# Fitting a minibinder to a bacterial SIS domain protein

A histidine projects from a helix of the target, a bacterial SIS domain-containing protein, offering a ring that can both pack and hydrogen-bond. Around it lie charged helical surfaces and neighbouring loops, which an 89-residue minibinder spans. All structures and binding outcomes here are computed predictions, not laboratory measurements.

Target sequence: MEVMDAYLARVAEAAGGVERATLEVFLGLLKDAYRHGHTIFVLGNGGSAANASHFAQDLAKGTLRDLRQPRRFRALALTDNVSFITALANDEGYEAIFEQQLRTFAQPGDLVLAISCSGNSGNVIRAVEYANAHGMTTIGVTAGNGGRLRHLAKHVVVVPSTDVGLAEAVHSILFHMVVTSLRDWVQALGE

Starting binder: GTYTATAAEEALVARTKAAIEALEREFVETSKGLSPEEQEALLRKTRAAREKVDEAFDREWFAQHGLDFDNPALRKQYFGDGSYDDPDR

Backbone model:
Amino acid sequence: MEVMDAYLARVAEAAGGVERATLEVFLGLLKDAYRHGHTIFVLGNGGSAANASHFAQDLAKGTLRDLRQPRRFRALALTDNVSFITALANDEGYEAIFEQQLRTFAQPGDLVLAISCSGNSGNVIRAVEYANAHGMTTIGVTAGNGGRLRHLAKHVVVVPSTDVGLAEAVHSILFHMVVTSLRDWVQALGE
Amino acid sequence: GTYTATAAEEALVARTKAAIEALEREFVETSKGLSPEEQEALLRKTRAAREKVDEAFDREWFAQHGLDFDNPALRKQYFGDGSYDDPDR
């Protein structure tokens, strides 16, 4: 019980330490993608791959007023097509698994949301580099010092924690907060 | 624990970000009118240049924190842990 209380306090401290201005930019970029019909690609490794899949589903479905709504968040996680991932990893190398999917699906104006607690994962860095070079908007969701992603992504949200598990939990909290805000925003837009 | 960037670290990030953005602008301008093959060659060249900028950032970040960048164990600790978004999980 004492261990749980201490952990929750650390989560609250780390979540509260995220710079609000970066969250406002993050929300604004998602709203812009929605308005322009741009695709939002979400990617990451391990626990961040799970967060990417969850967030993409919440954006695409969780913001709908009803299932007949024509305008939607066009969100896709590049962590969900296992056969594409394994083919790319086997034939081209693990560093290529996200960049190569962007080459297949992405267009100028699309948004790339790259989740990496360290900010240094090779496949994440290559995807963001490709996106920047090809007219896409990039957002890094990171932790600690933010690694290379902090200066490579055009925008970043940094959780001020060096504990990877805690940072992943805070990322999930932030994503749910964002979806809740976007759902309300979509409803306020009306038809 | 809690991580707080110093003013020196913030300045380093800003300079590094500006250098990366300059490389990206150069790629976009230079790639206009190039064949797909030439664009791929230019992208690989741009990637190599970015990697040098990243290394310069990492070296200065280590120096600012009193860490020896040439120590393989420390590099593994910081980039092994960071290269795979949780390589220990």

That histidine is target H151, surrounded by binder T16, K17, D54 and F57. Each design below changes the binder and is compared with the reference, meaning the best design so far.

## The central histidine and its surroundings

Problem: What does Y78L, in the binder's third helix, do?

Solution: Predicted affinity stays about level, and the change is not kept. The tyrosine only grazes target N120 and leucine finds no lasting partner, so there seems little to lose.

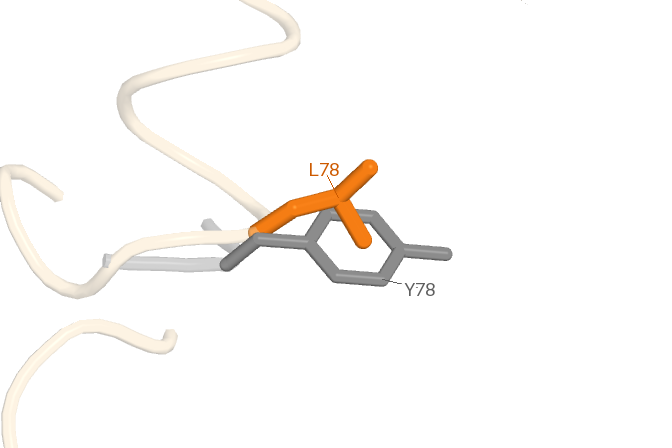
Y78L, with no target residue near enough to draw; close-ups show old side chains in gray, new ones in orange and target residues in blue. Throughout, dashed lines are the polar contacts of just the one model drawn; some don't hold up in repeat predictions, and the text doesn't count them.

Problem: How does G1A/F27D, at the N-terminus and in the first helix, fare?

Solution: It is predicted to weaken binding greatly and is discarded. In the reference, binder G1 hydrogen-bonds to target T162, and binder F27 rests against target A133 and H134. The variant cannot be placed reliably on the target. Putting a charge where a ring packs is a plausible cause, but neither change is tested alone.

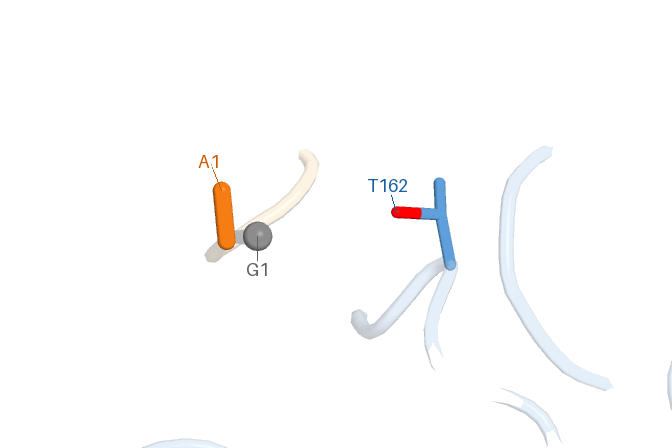
G1A beside target T162.

Problem: What follows from T16D in the first helix?

Solution: Computed binding drops sharply, so threonine stays. It packs against target H151, whereas the aspartate variant yields no dependable binding arrangement. A carboxylate probably pays too much for shedding water at this spot.

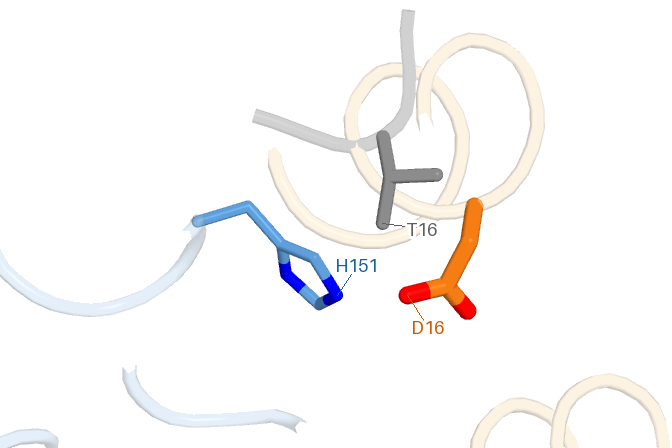
T16D beside target H151.

Problem: Does G82E, in the binder's C-terminal loop, matter?

Solution: Predicted binding hardly moves, and the reference stands. Neither glycine nor glutamate keeps a contact with the target, suggesting that the added charge stays in solvent.

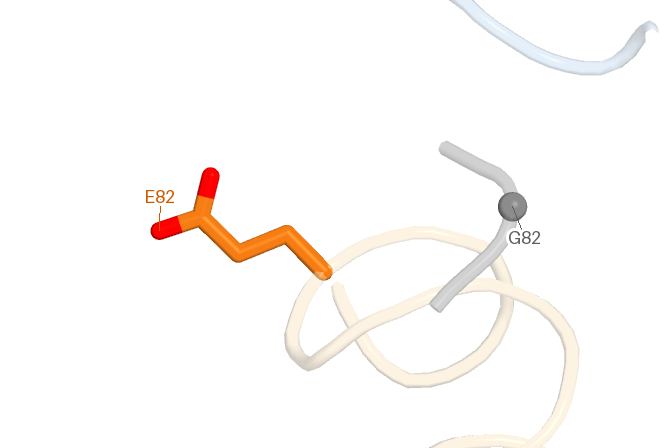
G82E, with the old binder overlaid on the new pose and no target residue near enough to draw.

## The target's helical face

Problem: What comes of F27Y/Y84F, aromatic swaps in the first helix and C-terminal loop?

Solution: The pair is predicted to strengthen binding and becomes the reference. Binder Y27 still packs against target A133, though no longer H134. Binder F84 brushes target T162, where tyrosine has no stable contact, and binder Y3 gains packing against target P160. These small shifts do not clearly explain the gain, and neither change can take the credit alone.

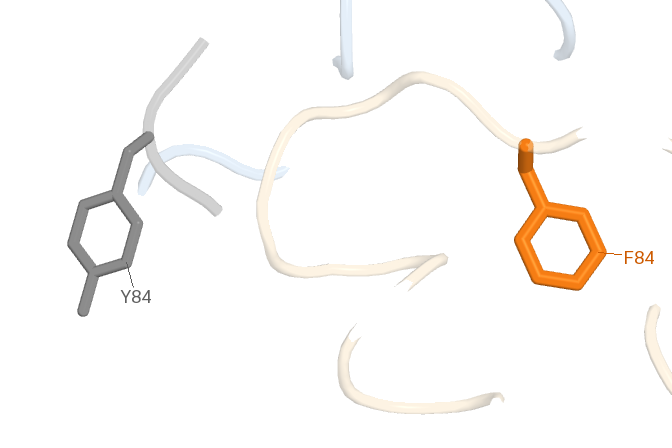
Y84F, with the old binder overlaid on the new pose and no target residue within drawing range.

Problem: How does binding respond to L43F in the second helix?

Solution: Predicted affinity increases, and the change is carried forward. Leucine only skims target R103, A133 and H134, while phenylalanine lies against E129, Y130, A133 and H134. The broader ring appears to cover a surface that leucine can scarcely reach. Elsewhere, binder Y3 loses its packing against target P160.

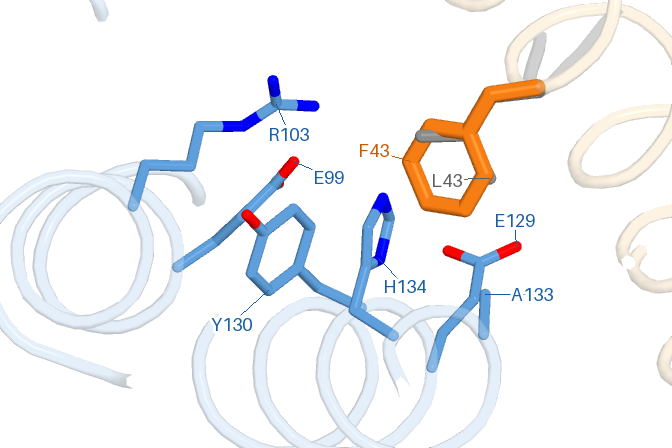
L43F among target E99, R103, E129, Y130, A133 and H134.

Problem: What happens when D58E lengthens an acid in the second helix?

Solution: Computed binding is essentially unchanged, and aspartate remains. Either acid forms a salt bridge with target R148, whose flexible side chain presumably accommodates both lengths. New contacts from binder Y78 to target N120, and from binder F79 to target G147 and R148, bring no evident benefit.

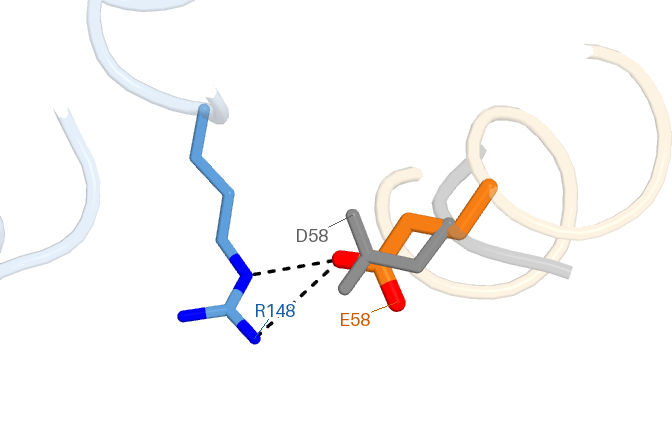
D58E beside target R148.

Problem: What is the effect of R47D/F57T, both in the second helix?

Solution: This design is expected to hurt badly and is set aside. Binder R47 forms salt bridges with target E99 and E129, despite lying against the like-charged R126. Aspartate loses those bridges and puts a negative charge near E129. Binder F57 packs against target H151, which threonine hardly reaches.

The binder also shifts, losing hydrogen bonds from its K17 to the target K154 backbone and from its D54 to target H151. Charge repulsion and lost ring packing may both contribute.

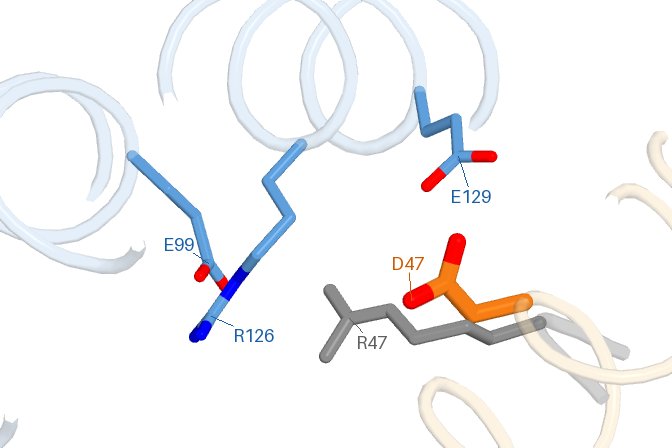
R47D with target E99, R126 and E129.

Problem: Where does E10P/E24Q, in the first helix, lead?

Solution: Predicted affinity decreases, so both glutamates stay. Proline removes binder E10's salt bridge to target R150 and may strain the helix. Binder Q24 still packs against target N132 and adds a hydrogen bond to it, but gives up the salt bridge to target K154. New packing by binder Y3, Y78 and D81 apparently does not compensate, although the cost cannot be divided between the changes.

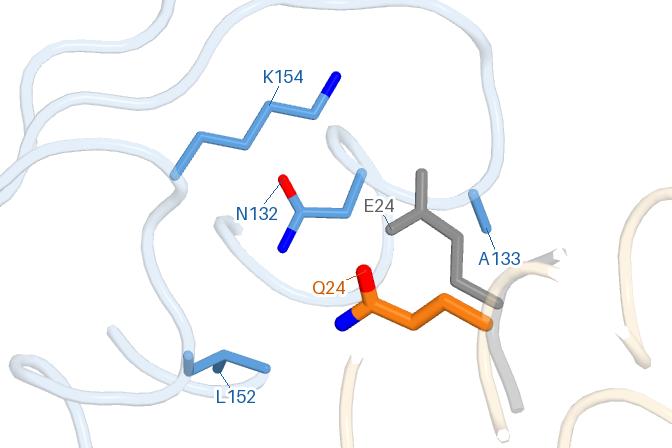
E24Q with target N132, A133, L152 and K154.

## The loops and outer edges

Problem: How does Y3F/D54E, in the N-terminal loop and second helix, turn out?

Solution: Computed binding goes down steeply, and the reference holds. Binder F3 keeps packing against target G144 and T162 and adds P160 and S161, but loses the N145 contact and the backbone hydrogen bond to P160. Binder E54 gains a salt bridge to target R148 and packs against H151, no longer hydrogen-bonding to it.

Binder G1 also lets go of target T162, and contacts around binder Y78, F79 and F84 rearrange. These conservative changes may disturb precise hydrogen-bond geometry, but their separate effects are unknown.

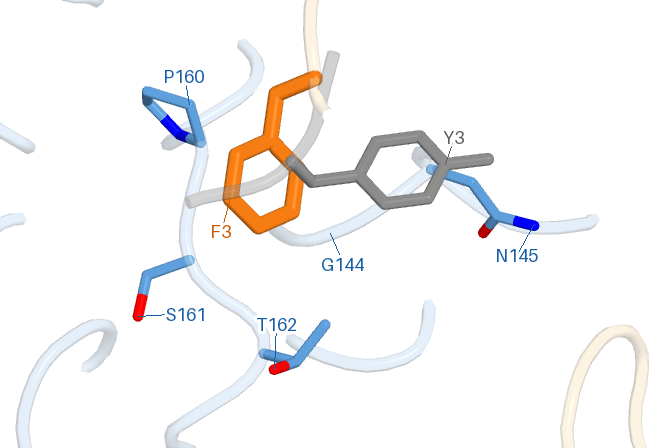
Y3F with target G144, N145, P160, S161 and T162.

Problem: What does A56E/G82E do by adding acids to the second helix and C-terminal loop?

Solution: It is expected to make little difference and is not adopted. Binder position 56 has no steady target contact either way. Binder G82 now lightly touches target S118 and S121, which glutamate does not, and binder Y78 gains packing against target N145. Both changed positions appear peripheral.

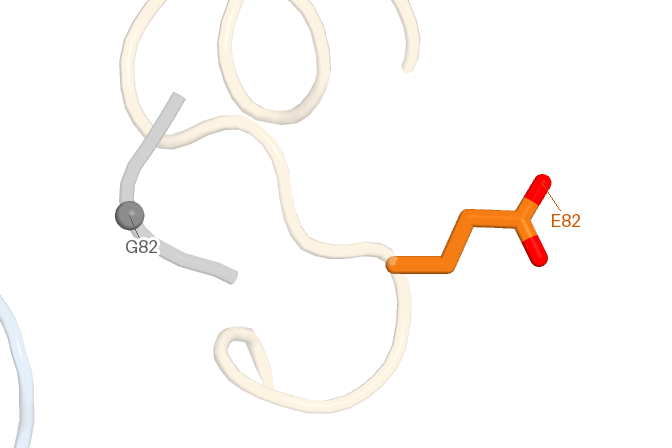
G82E, with the old binder superimposed on the new pose and no target residue close enough to show.

Problem: How does E40S, in the second helix, affect binding?

Solution: It is predicted to weaken binding, so glutamate is retained. Binder E40 forms a salt bridge with target R103, while the short, neutral serine holds on to nothing there. Because this change comes alone, the lost charge pair is the likely cause.

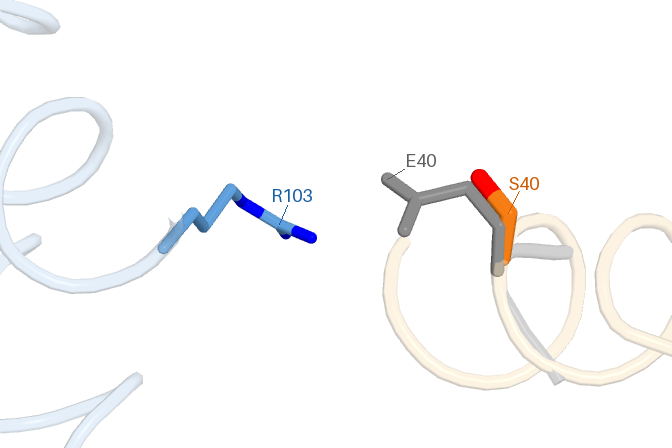
E40S beside target R103.

Problem: What about R44L, one turn along that helix?

Solution: Computed binding goes up, making this design the reference. Neither side chain has a persistent target contact, so contacts do not explain the result. Leucine might stabilize the binder itself, or removing a positive charge might suit this arginine-rich site.

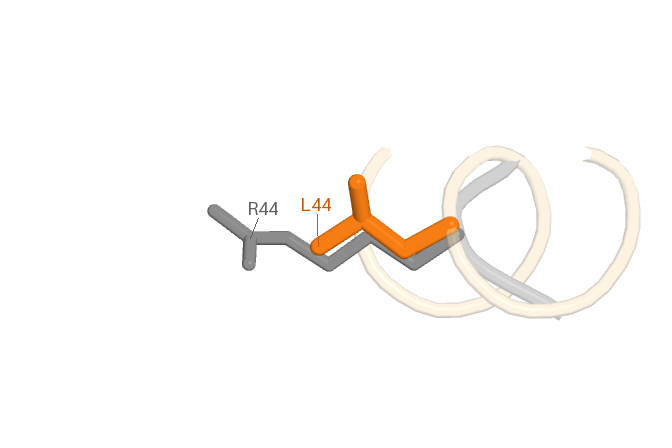
R44L, with no target residue near enough to draw.

Problem: What results from Y3M in the N-terminal loop?

Solution: The change is expected to hurt and is dropped. Methionine still packs against target G144, P160 and T162 but, like phenylalanine, loses N145 and the backbone hydrogen bond to P160. Binder G1 again loses its hydrogen bonds to target T162, and target R150 switches its salt bridge from binder E10 to E9. Tyrosine's hydroxyl-bearing ring may seat this loop better than either replacement.

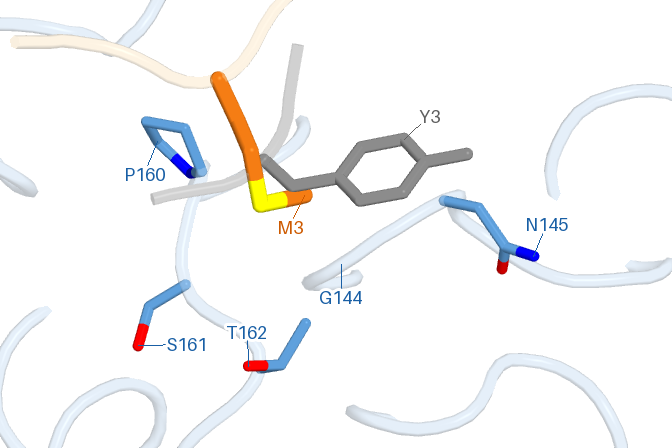
Y3M with target G144, N145, P160, S161 and T162.

Problem: How does T2L/D85T, with a change in each terminal loop, compare?

Solution: Predicted affinity is much the same, and the reference stays. Binder L2 trades threonine's hydrogen bond to target E13 for packing against E13 and P160. Binder position 85 loses a faint contact with target T162, as binder G1 loses its hydrogen bonds and Y3 its packing there. Either the new packing compensates or those T162 contacts matter little.

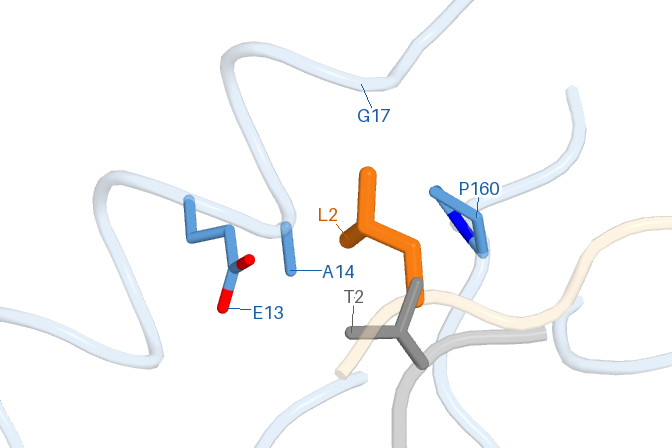
T2L with target E13, A14, G17 and P160.

## The whole interface

The best design carries F27Y/L43F/R44L/Y84F and is predicted to bind far more strongly than the starting binder.

Final binder: GTYTATAAEEALVARTKAAIEALEREYVETSKGLSPEEQEALFLKTRAAREKVDEAFDREWFAQHGLDFDNPALRKQYFGDGSFDDPDR

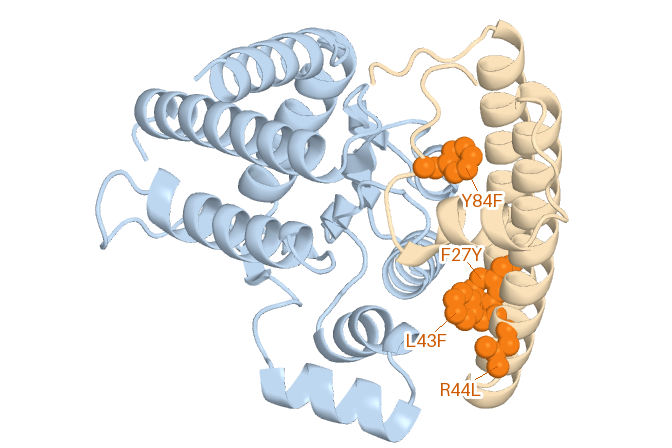
The final complex, with the target in pale blue, the binder in pale orange and side chains that differ from the start as orange spheres.

At the centre, the predictions favor enclosing target H151 with binder T16, K17, an aromatic F57 and a hydrogen-bonding D54. On the neighbouring helical surface, they favor phenylalanine over leucine at binder position 43, against target E129, Y130, A133 and H134, with another ring at binder position 27. Along the target's loops, they favor tyrosine at binder position 3. Leucine is preferred to arginine at binder position 44, for reasons the contacts leave open.

The favored designs also match the target's charges: binder E40 with target R103, R47 with E99 and E129, E10 with R150, E24 with K154, and either acid at 58 with R148. Of these pairs, only E40's is removed by a change made at that position alone.

The predictions argue against aspartate at binder position 16, serine at 40 and methionine at 3. With less certainty, because the changes come in pairs, they also discourage aspartate at 27 or 47, threonine at 57, proline at 10 and a longer acid at 54. Binder positions 56, 78, 82 and 85 appear tolerant of the substitutions tried.